Nanobody substitutions against an Acinetobacter Sel1 repeat protein

The target, a Sel1 repeat protein from Acinetobacter or possibly one domain of it: MLVHILNRFLGSSNSDRFKADSEASYERSRANDFEQRAAQHLHDSHSSHFEDHETRNAMWYYLRAALRGDQEAQYKMGLSYLNGQLGLDRNYSQAEKWLAQAAHQGHLQAKEELNKAYNNLAFS

The starting binder, a nanobody: QVQLQESGGGLVQAGGSLRLSCVASGRISSNSVSVWFRQAPGKERKFVAAILGRSTQYAESVKGRFTISRDNAKNTVHLQMNSLKPEDTAVYYCHSLDLDTMESYWGKGTQVTVSS

Predicted starting complex, target first:
């Protein structure tokens, strides 16, 4: 289902789960690159203009990978909604949904974040 | 169900501008990704631009010329197209992916023709 939605959304012809996993790994790697560049610019002497660009690119690549089912990208989207990162406004409903998908796939830190957030009623 | 309807297409000379609108018949969640695609005759549908919240992404071929925006109060997504080229000639489709339900919706498309 998720791969089918992604094909319609992104225009990709790839419906094979194996190929979707490899594209998700690539997209997550691209997202990591952009996020690292954003952090480097902040460290070196930042311009908010450059940081905004790379932060937005990181978000879009993480979202693409998360929609393909990549659990690390799902965890990252969940954290980003939880904390208002990657240019996203804080959204506890979205944070819970993404963290739950990652946790369902066995992602341990996603499960820990869900437990912490439920104890603080952040998802209520 | 939500239905999307595009408008604003037409014939324009190269270098000109058009503004496309995509109006939803029902409420579109603020957690929806709105996307413009285009399809030239005999070609595959291609990504043009996307918006989620205030964050935008563009295909390289349209960066600096096209701007996507969203008016949540009117359930409307816009695509401002400037400096149009004959290569921009296509049917433009509006798409919405609701991240809460994972349901997607498509418009029927609007023709854009850019003459040299």
């Amino acid at each position: 289902m998720l791969v089918h939605i992604l094909n319609r959304f992104l225009g990709s012809s790839n419906s094979d789960r194996f190929k979707a996993d490899s594209e998700a790994s690539y997209e997550r790697s691209r997202a990591n690159d952009f996020e690292q560049r954003a952090a480097q610019h902040l460290h070196d002497s930042h311009s908010s203009h450059f940081e905004d660009h790379e932060t937005r690119n990181a978000m879009w690549y993480y979202l693409r990978a998360a929609l393909r089912g990549d659990q690390e990208a799902q965890y990252k989207m969940g954290l980003s909604y939880l904390n208002g990162q990657l240019g996203l406004d804080r959204n506890y409903s979205q944070a819970e949904k993404w963290l739950a998908q990652a946790a369902h796939q066995g992602h341990l830190q996603a499960k820990e974040e869900l437990n912490k957030a439920y104890n603080n009623l952040a998802f209520s | 169900q939500v239905q999307l309807q595009e408008s604003g297409g037409g014939l324009v000379q190269a270098g000109g501008s058009l503004r496309l609108s995509c109006v939803a018949s029902g409420r579109i969640s603020s957690n929806s990704v709105s996307v413009w695609f285009r399809q030239a005759p005999g070609k595959e549908r291609k990504f043009v631009a996307a918006i989620l919240g205030r964050s935008t992404q563009y295909a390289e071929s349209v960066k600096g010329r096209f701007t996507i925006s969203r008016d949540n109060a009117k359930n409307t997504v816009h695509l401002q197209m400037n400096s149009l080229k004959p290569e921009d000639t296509a049917v433009y489709y509006c798409h919405s992916l609701d991240l809460d339900t994972m349901e997607s919706y498509w418009g029927k498309g609007t023709q854009v023709t850019v003459s040299s």

Residues are numbered sequentially along each chain, without an antibody numbering scheme. The site is a helical surface of the target that includes M59, W60, L63, L67 and W98, along with the polar side chains of R56, R64 and Q94. At the start, the binder's CDR2 gathers around target W60, while its CDR3 reaches target L67, Q94 and W98.

All structures and outcomes here are computed, so each verdict comes from a prediction of the complex and none from an experiment. Each mutant is built on and compared with the reference, the best design so far, which is initially the starting nanobody.

What happens with L52D in CDR2 and M102E in CDR3?

Result: Predicted binding is greatly reduced, and no reliable pose emerges. In the reference, binder L52 rests against target M59 and W60, and binder M102 against target L67 and W98. Both substitutions put a carboxylate where a nonpolar side chain meets nonpolar partners. Shedding water from those charges is probably costly, though the two effects cannot be separated.

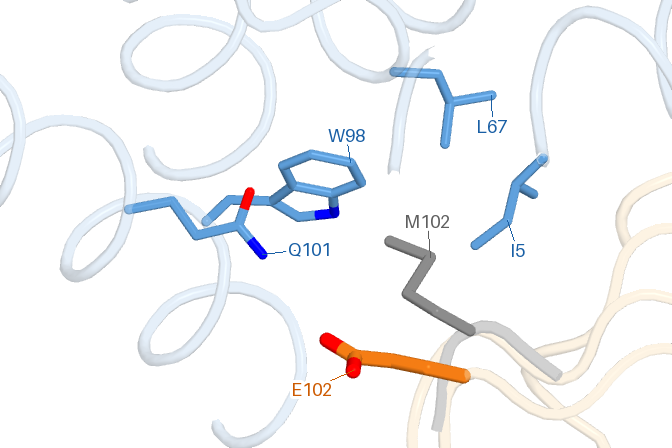
M102E laid onto the reference pose near target I5, L67, W98 and Q101, with the old side chain gray, the new one orange and target residues blue. The close-ups each come from a single predicted structure, whose polar contacts are dashed; only those that persist from model to model count as bonds in the text.

What does A50L do in CDR2?

Result: The modelled interaction gets much weaker. Binder A50 touches target W60 with a single methyl group, and with leucine there the complex has no dependable arrangement. Both residues are nonpolar, so size is the likely problem: the tryptophan seems to leave little room.

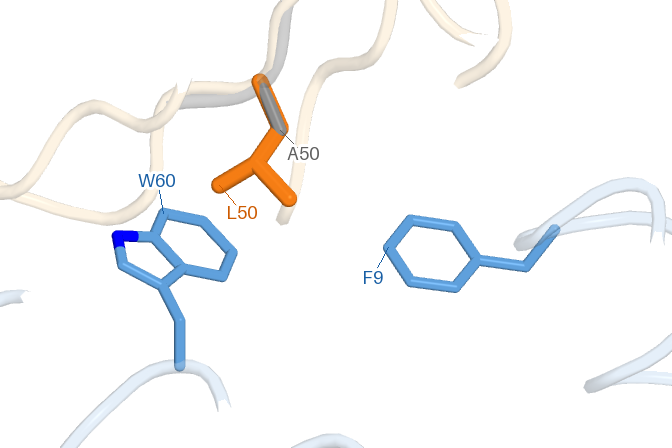
A50L laid onto the reference pose beside target F9 and W60.

How do the CDR2 substitutions R54L and S55D fare together?

Result: Predicted affinity falls sharply, leaving the binder without a clear placement. Binder R54 forms a salt bridge with target D89 in the reference, while binder S55 lies against target R56 and W60 and hydrogen bonds to the latter. The mutant removes the positive partner of D89 and puts a negative charge by an aromatic ring. Either could be responsible.

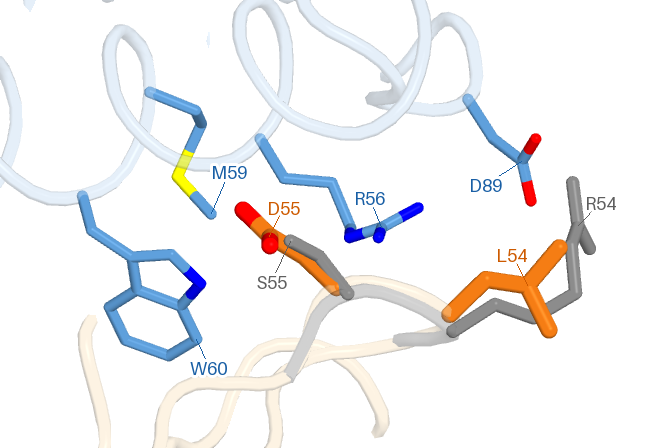
R54L and S55D laid onto the reference pose, with target R56, M59, W60 and D89.

What about S55I on its own?

Result: Predicted binding is improved, and this mutant becomes the reference. Isoleucine gives up the serine's hydrogen bond to target W60, but keeps contact with R56 and W60 and also reaches target M59, G87 and L88. Covering this largely nonpolar patch appears to be worth more than the lost bond.

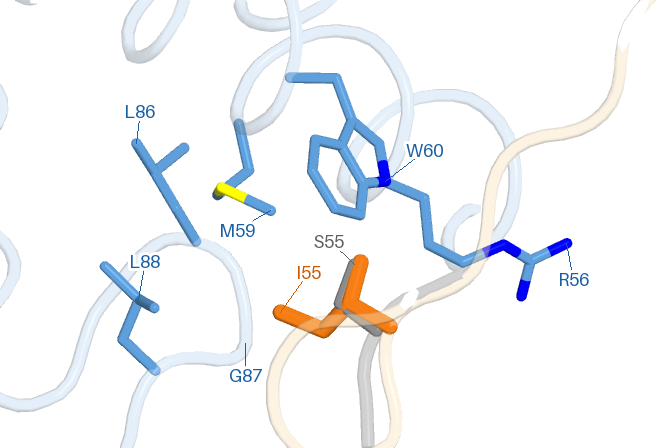
S55I among target R56, M59, W60, G87 and L88.

With I55 in place, what follows from L52M and Q57M in CDR2?

Result: The modelled interaction is far weaker. Binder M52 keeps the leucine's contacts with target M59 and W60 and adds L63. Binder M57 lies against target W60, Y61 and R64, but cannot make the glutamine's hydrogen bond to R64.

The pose also shifts. Binder T56 loses its backbone hydrogen bond to target W60, binder D100 loses its bond to target Q94, and binder I55 leaves target G87. Binder F47 meets target R64, while binder E44 approaches the similarly charged target E23. Lost hydrogen bonds may outweigh the added packing, but neither substitution can be singled out.

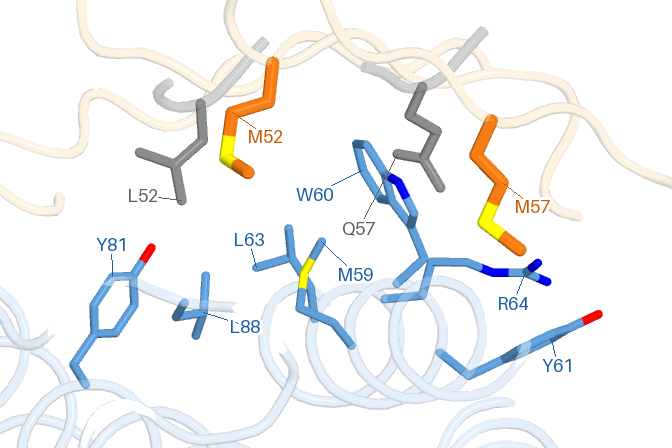
L52M and Q57M with target M59, W60, Y61, L63 and R64.

How does the binder respond to L52F?

Result: Predicted affinity drops steeply, and no convincing pose is found. Phenylalanine is hydrophobic like the leucine it replaces, but its broad, rigid ring may not fit the space beside target M59 and W60.

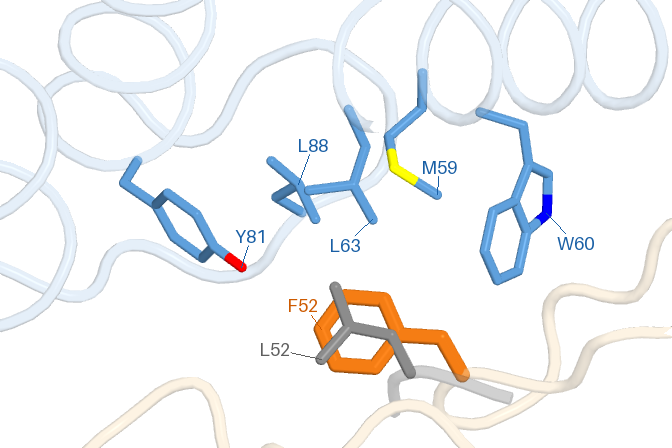
L52F near target M59, W60, L63, Y81 and L88.

What comes of pairing I55Y in CDR2 with S104N in CDR3?

Result: Predicted binding is much reduced, with the binder's position left uncertain. Binder I55 nestles among target R56, M59, W60, G87 and L88 in the reference, whereas binder S104 has no lasting target contact. That makes crowding by the tyrosine the likelier cause, although the asparagine is not tested separately.

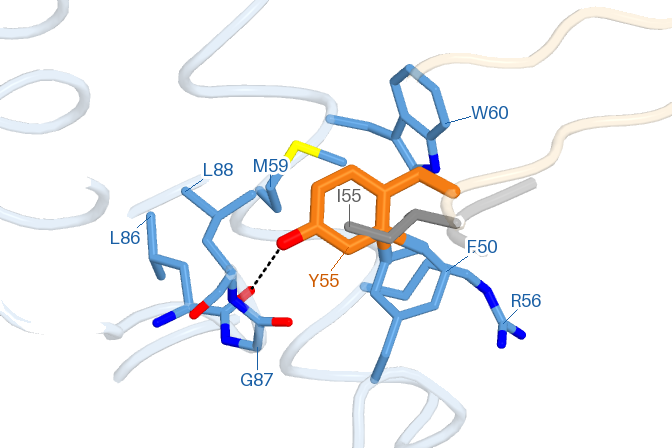
I55Y with target R56, M59, W60, G87 and L88.

What is the effect of L52I?

Result: The modelled interaction gets weaker. Binder I52 still touches target W60 but loses M59, and the pose shifts, bringing binder M102 against target W98. Isoleucine has the same atoms as leucine but branches closer to the backbone, which may keep it from spanning both partners.

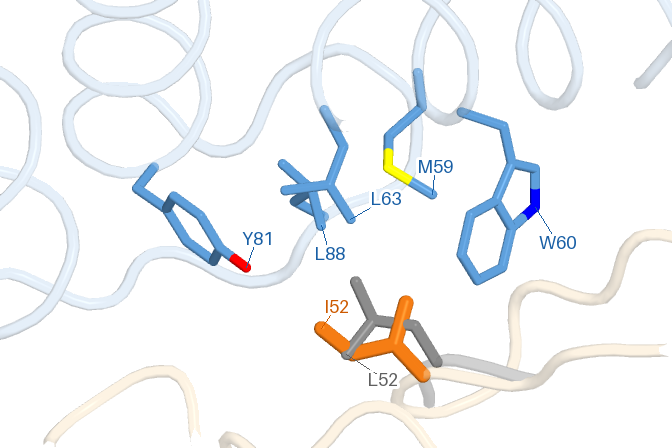
L52I beside target M59, W60 and L63.

What happens when V33R in CDR1 accompanies D100T in CDR3?

Result: Predicted affinity falls a long way, and the complex has no settled geometry. In the reference, binder V33 sits against target W60, and binder D100 hydrogen bonds to target Q94 and makes a backbone hydrogen bond with target K97. A long, charged arginine may suit the compact nonpolar contact poorly, and threonine may disturb the polar ones. Their shares of the loss are unknown.

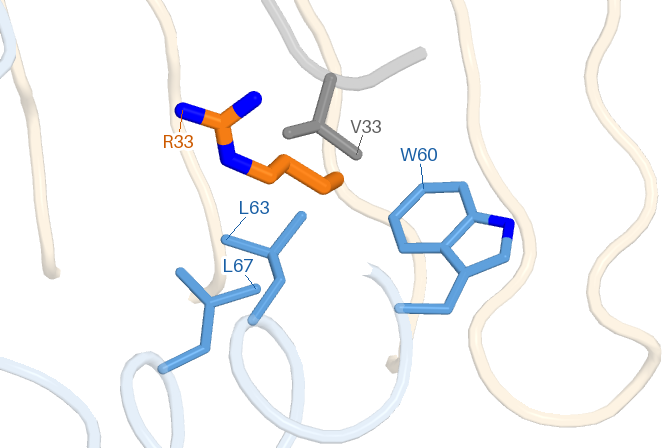
V33R near target W60, L63 and L67.

How does L97I play out in CDR3?

Result: Predicted binding is reduced. Binder L97 packs against target L67, whereas the isoleucine loses that contact and only grazes target L6. With hydrophobicity much the same, the shape of the side chain probably makes the difference.

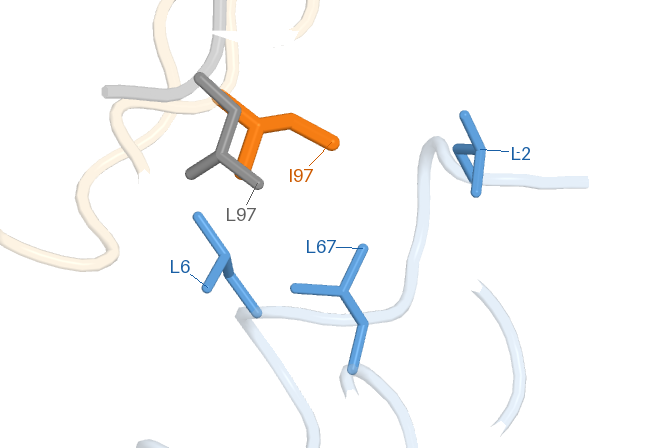
L97I with target L2, L6 and L67.

What do I51V in CDR2 and S104I in CDR3 do together?

Result: Predicted binding is essentially unchanged, and the reference stays. Binder position 51 only brushes target W60 with either residue. Binder I104, unlike the serine, packs against target I5, L6 and F9. Binder L97 and M102 gain contacts with target F9 and L6 respectively, and binder R45 hydrogen bonds to the backbone of target R8. These additions near the target's N-terminus bring no clear benefit, and the contacts do not show why.

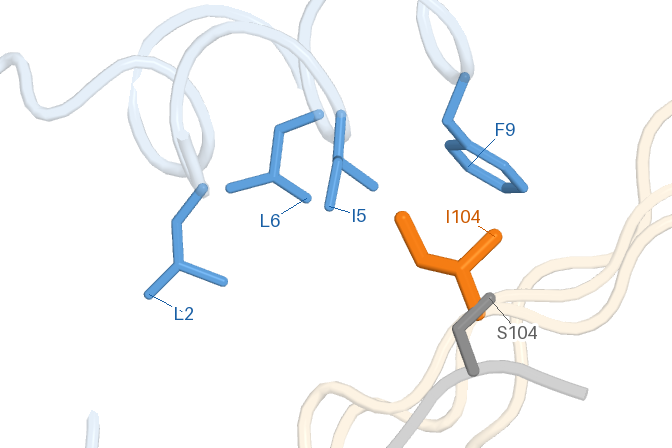
S104I with target L2, I5, L6 and F9.

How does the CDR2 pair L52N and T56Y fare?

Result: The modelled interaction weakens greatly, and no trustworthy pose remains. Asparagine puts a polar amide where binder L52 meets target M59 and W60. Binder T56 bonds to W60 through the backbone, which tyrosine could also do in principle, but its bulk might displace the loop. Either change could account for the loss.

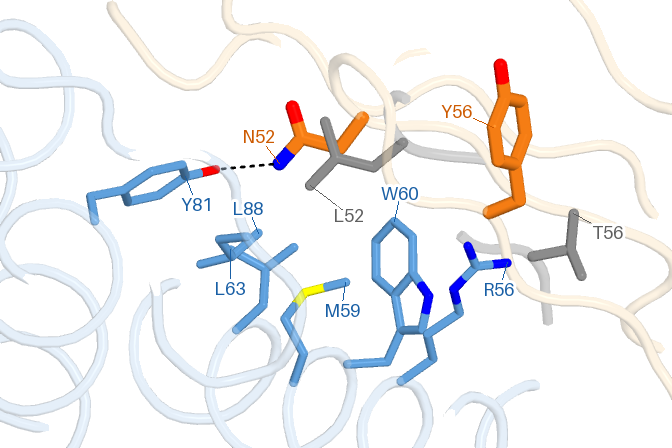
L52N and T56Y with target R56, M59, W60 and L63.

What about A50E in CDR2 with D100Y in CDR3?

Result: Predicted affinity is far lower, with no reliable placement of the binder. Glutamate brings size and charge to the spot where binder A50 meets target W60, while tyrosine replaces the aspartate that bonds to target Q94 and K97. The earlier A50L mutant suggests that crowding at position 50 could be enough, but D100Y may contribute.

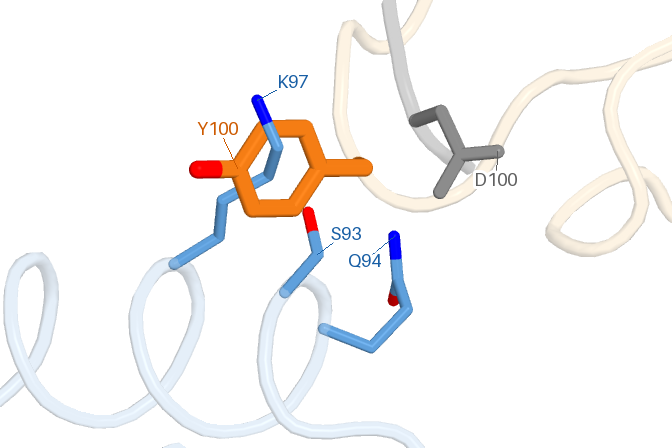
D100Y laid onto the reference pose near target S93, Q94 and K97.

What does L97Q do in CDR3?

Result: Predicted binding is sharply reduced. Binder Q97 touches target L67 just as the leucine does, but the nanobody adopts a different pose. A polar amide is probably a poor partner for that nonpolar side chain, so keeping a contact need not mean keeping its value.

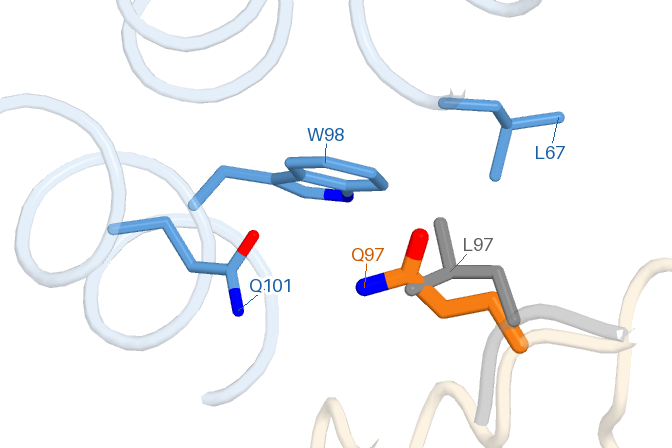
L97Q with target L67, W98 and Q101, the old binder laid onto the new pose.

What follows from N31I in CDR1 combined with I55S in CDR2?

Result: The modelled interaction gets weaker. Binder position 31 touches target Q94 as either asparagine or isoleucine. Binder S55 recovers its hydrogen bond to target W60 but gives up M59, G87 and L88. Since S55I helped on its own, reversing it probably explains the decline, and the effect of N31I remains unclear.

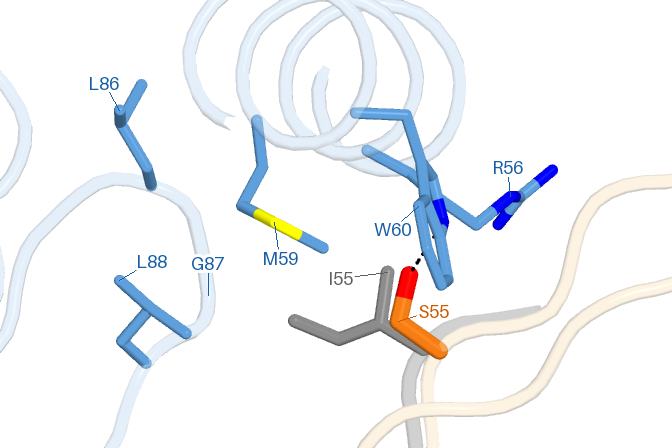
I55S among target R56, M59, W60, G87 and L88.

How does L52M fare alongside R54G in CDR2?

Result: Predicted affinity rises, and this mutant becomes the reference. Binder M52 reaches target L63 in addition to M59 and W60. Binder R54 has only a marginal contact with target D89 by this stage, so little is lost when glycine makes none. The pose shifts: binder V33 moves from target W60 to L63, binder F47 meets target R64, binder E44 nears target E23, and binder I55 leaves target M59 and G87.

Flexible methionine may fit the nonpolar patch well, and glycine may let the loop adjust, but neither is tested alone. M52 touches the same residues in the earlier mutant with Q57M, where predicted binding is far weaker, so the accompanying substitution evidently matters.

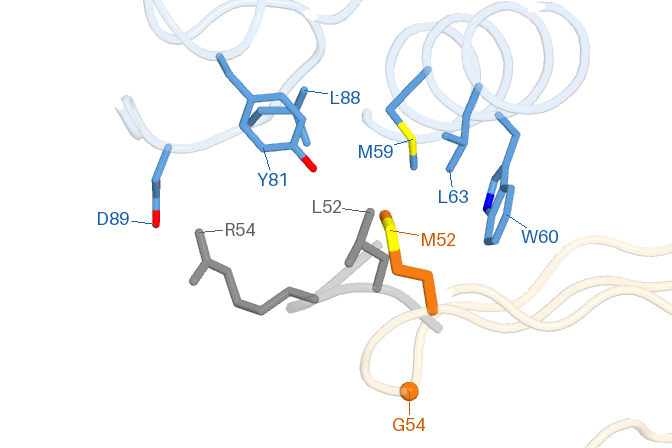
L52M and R54G with target M59, W60, L63 and D89.

With M52 and G54 carried forward, what is the effect of I55S?

Result: Predicted binding is reduced. Serine touches the same target residues as isoleucine, R56 and W60, and adds a hydrogen bond to W60. The pose shifts, returning binder V33 from target L63 to W60. The larger nonpolar side chain probably covers this surface better and may help hold the loop in position.

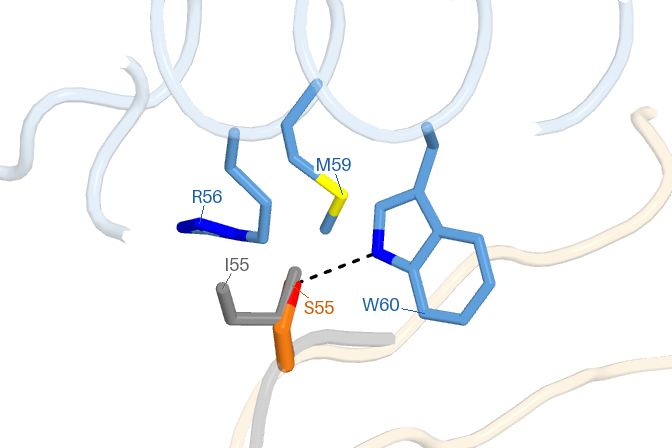
I55S with target R56, M59 and W60, the old binder laid onto the new pose.

The best design overall carries L52M, R54G and S55I, all in CDR2. Its predicted binding is greatly improved over the start, and its modelled pose is well defined.

Its sequence is: QVQLQESGGGLVQAGGSLRLSCVASGRISSNSVSVWFRQAPGKERKFVAAIMGGITQYAESVKGRFTISRDNAKNTVHLQMNSLKPEDTAVYYCHSLDLDTMESYWGKGTQVTVSS

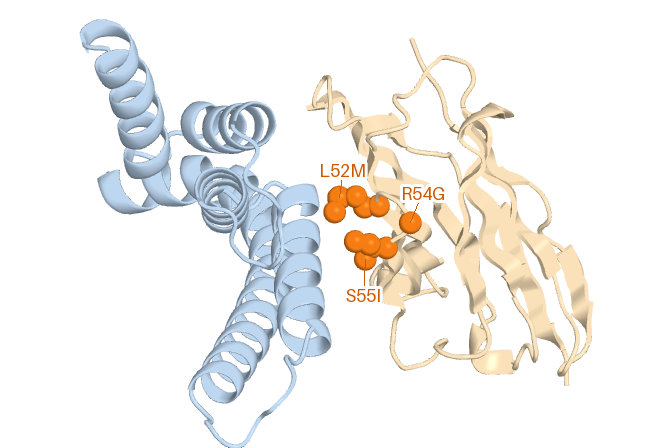
The final complex, with the target pale blue, the binder pale orange and the side chains that differ from the start as orange spheres.

For this target, the predictions favor a closely fitted, mostly nonpolar CDR2 around target W60. Binder position 50 does best as a small alanine, and position 55 as isoleucine rather than serine. At position 52, methionine paired with G54 spans target M59, W60 and L63, the last also met by binder V33. The best design keeps the hydrogen bonds from the binder's T56 backbone to target W60 and from binder Q57 to target R64, and does without the salt bridge to target D89.

In CDR3, the predictions favor leucine at binder position 97, against target L67 and W98. Binder L99 and M102 also cover target W98, with L99 making a backbone hydrogen bond to target Q94. In the framework, binder F37 and F47 rest against target R68 and R64.

The predictions argue against leucine at binder position 50, phenylalanine or isoleucine at 52, and isoleucine or glutamine at 97. Charged residues at 33, 50, 52, 55 and 102, tyrosine at 55, 56 and 100, and methionine at 57 also look unfavorable, though that evidence comes only from paired substitutions. Around target W60 and L67, the modelled interaction depends on side-chain shape as well as hydrophobicity.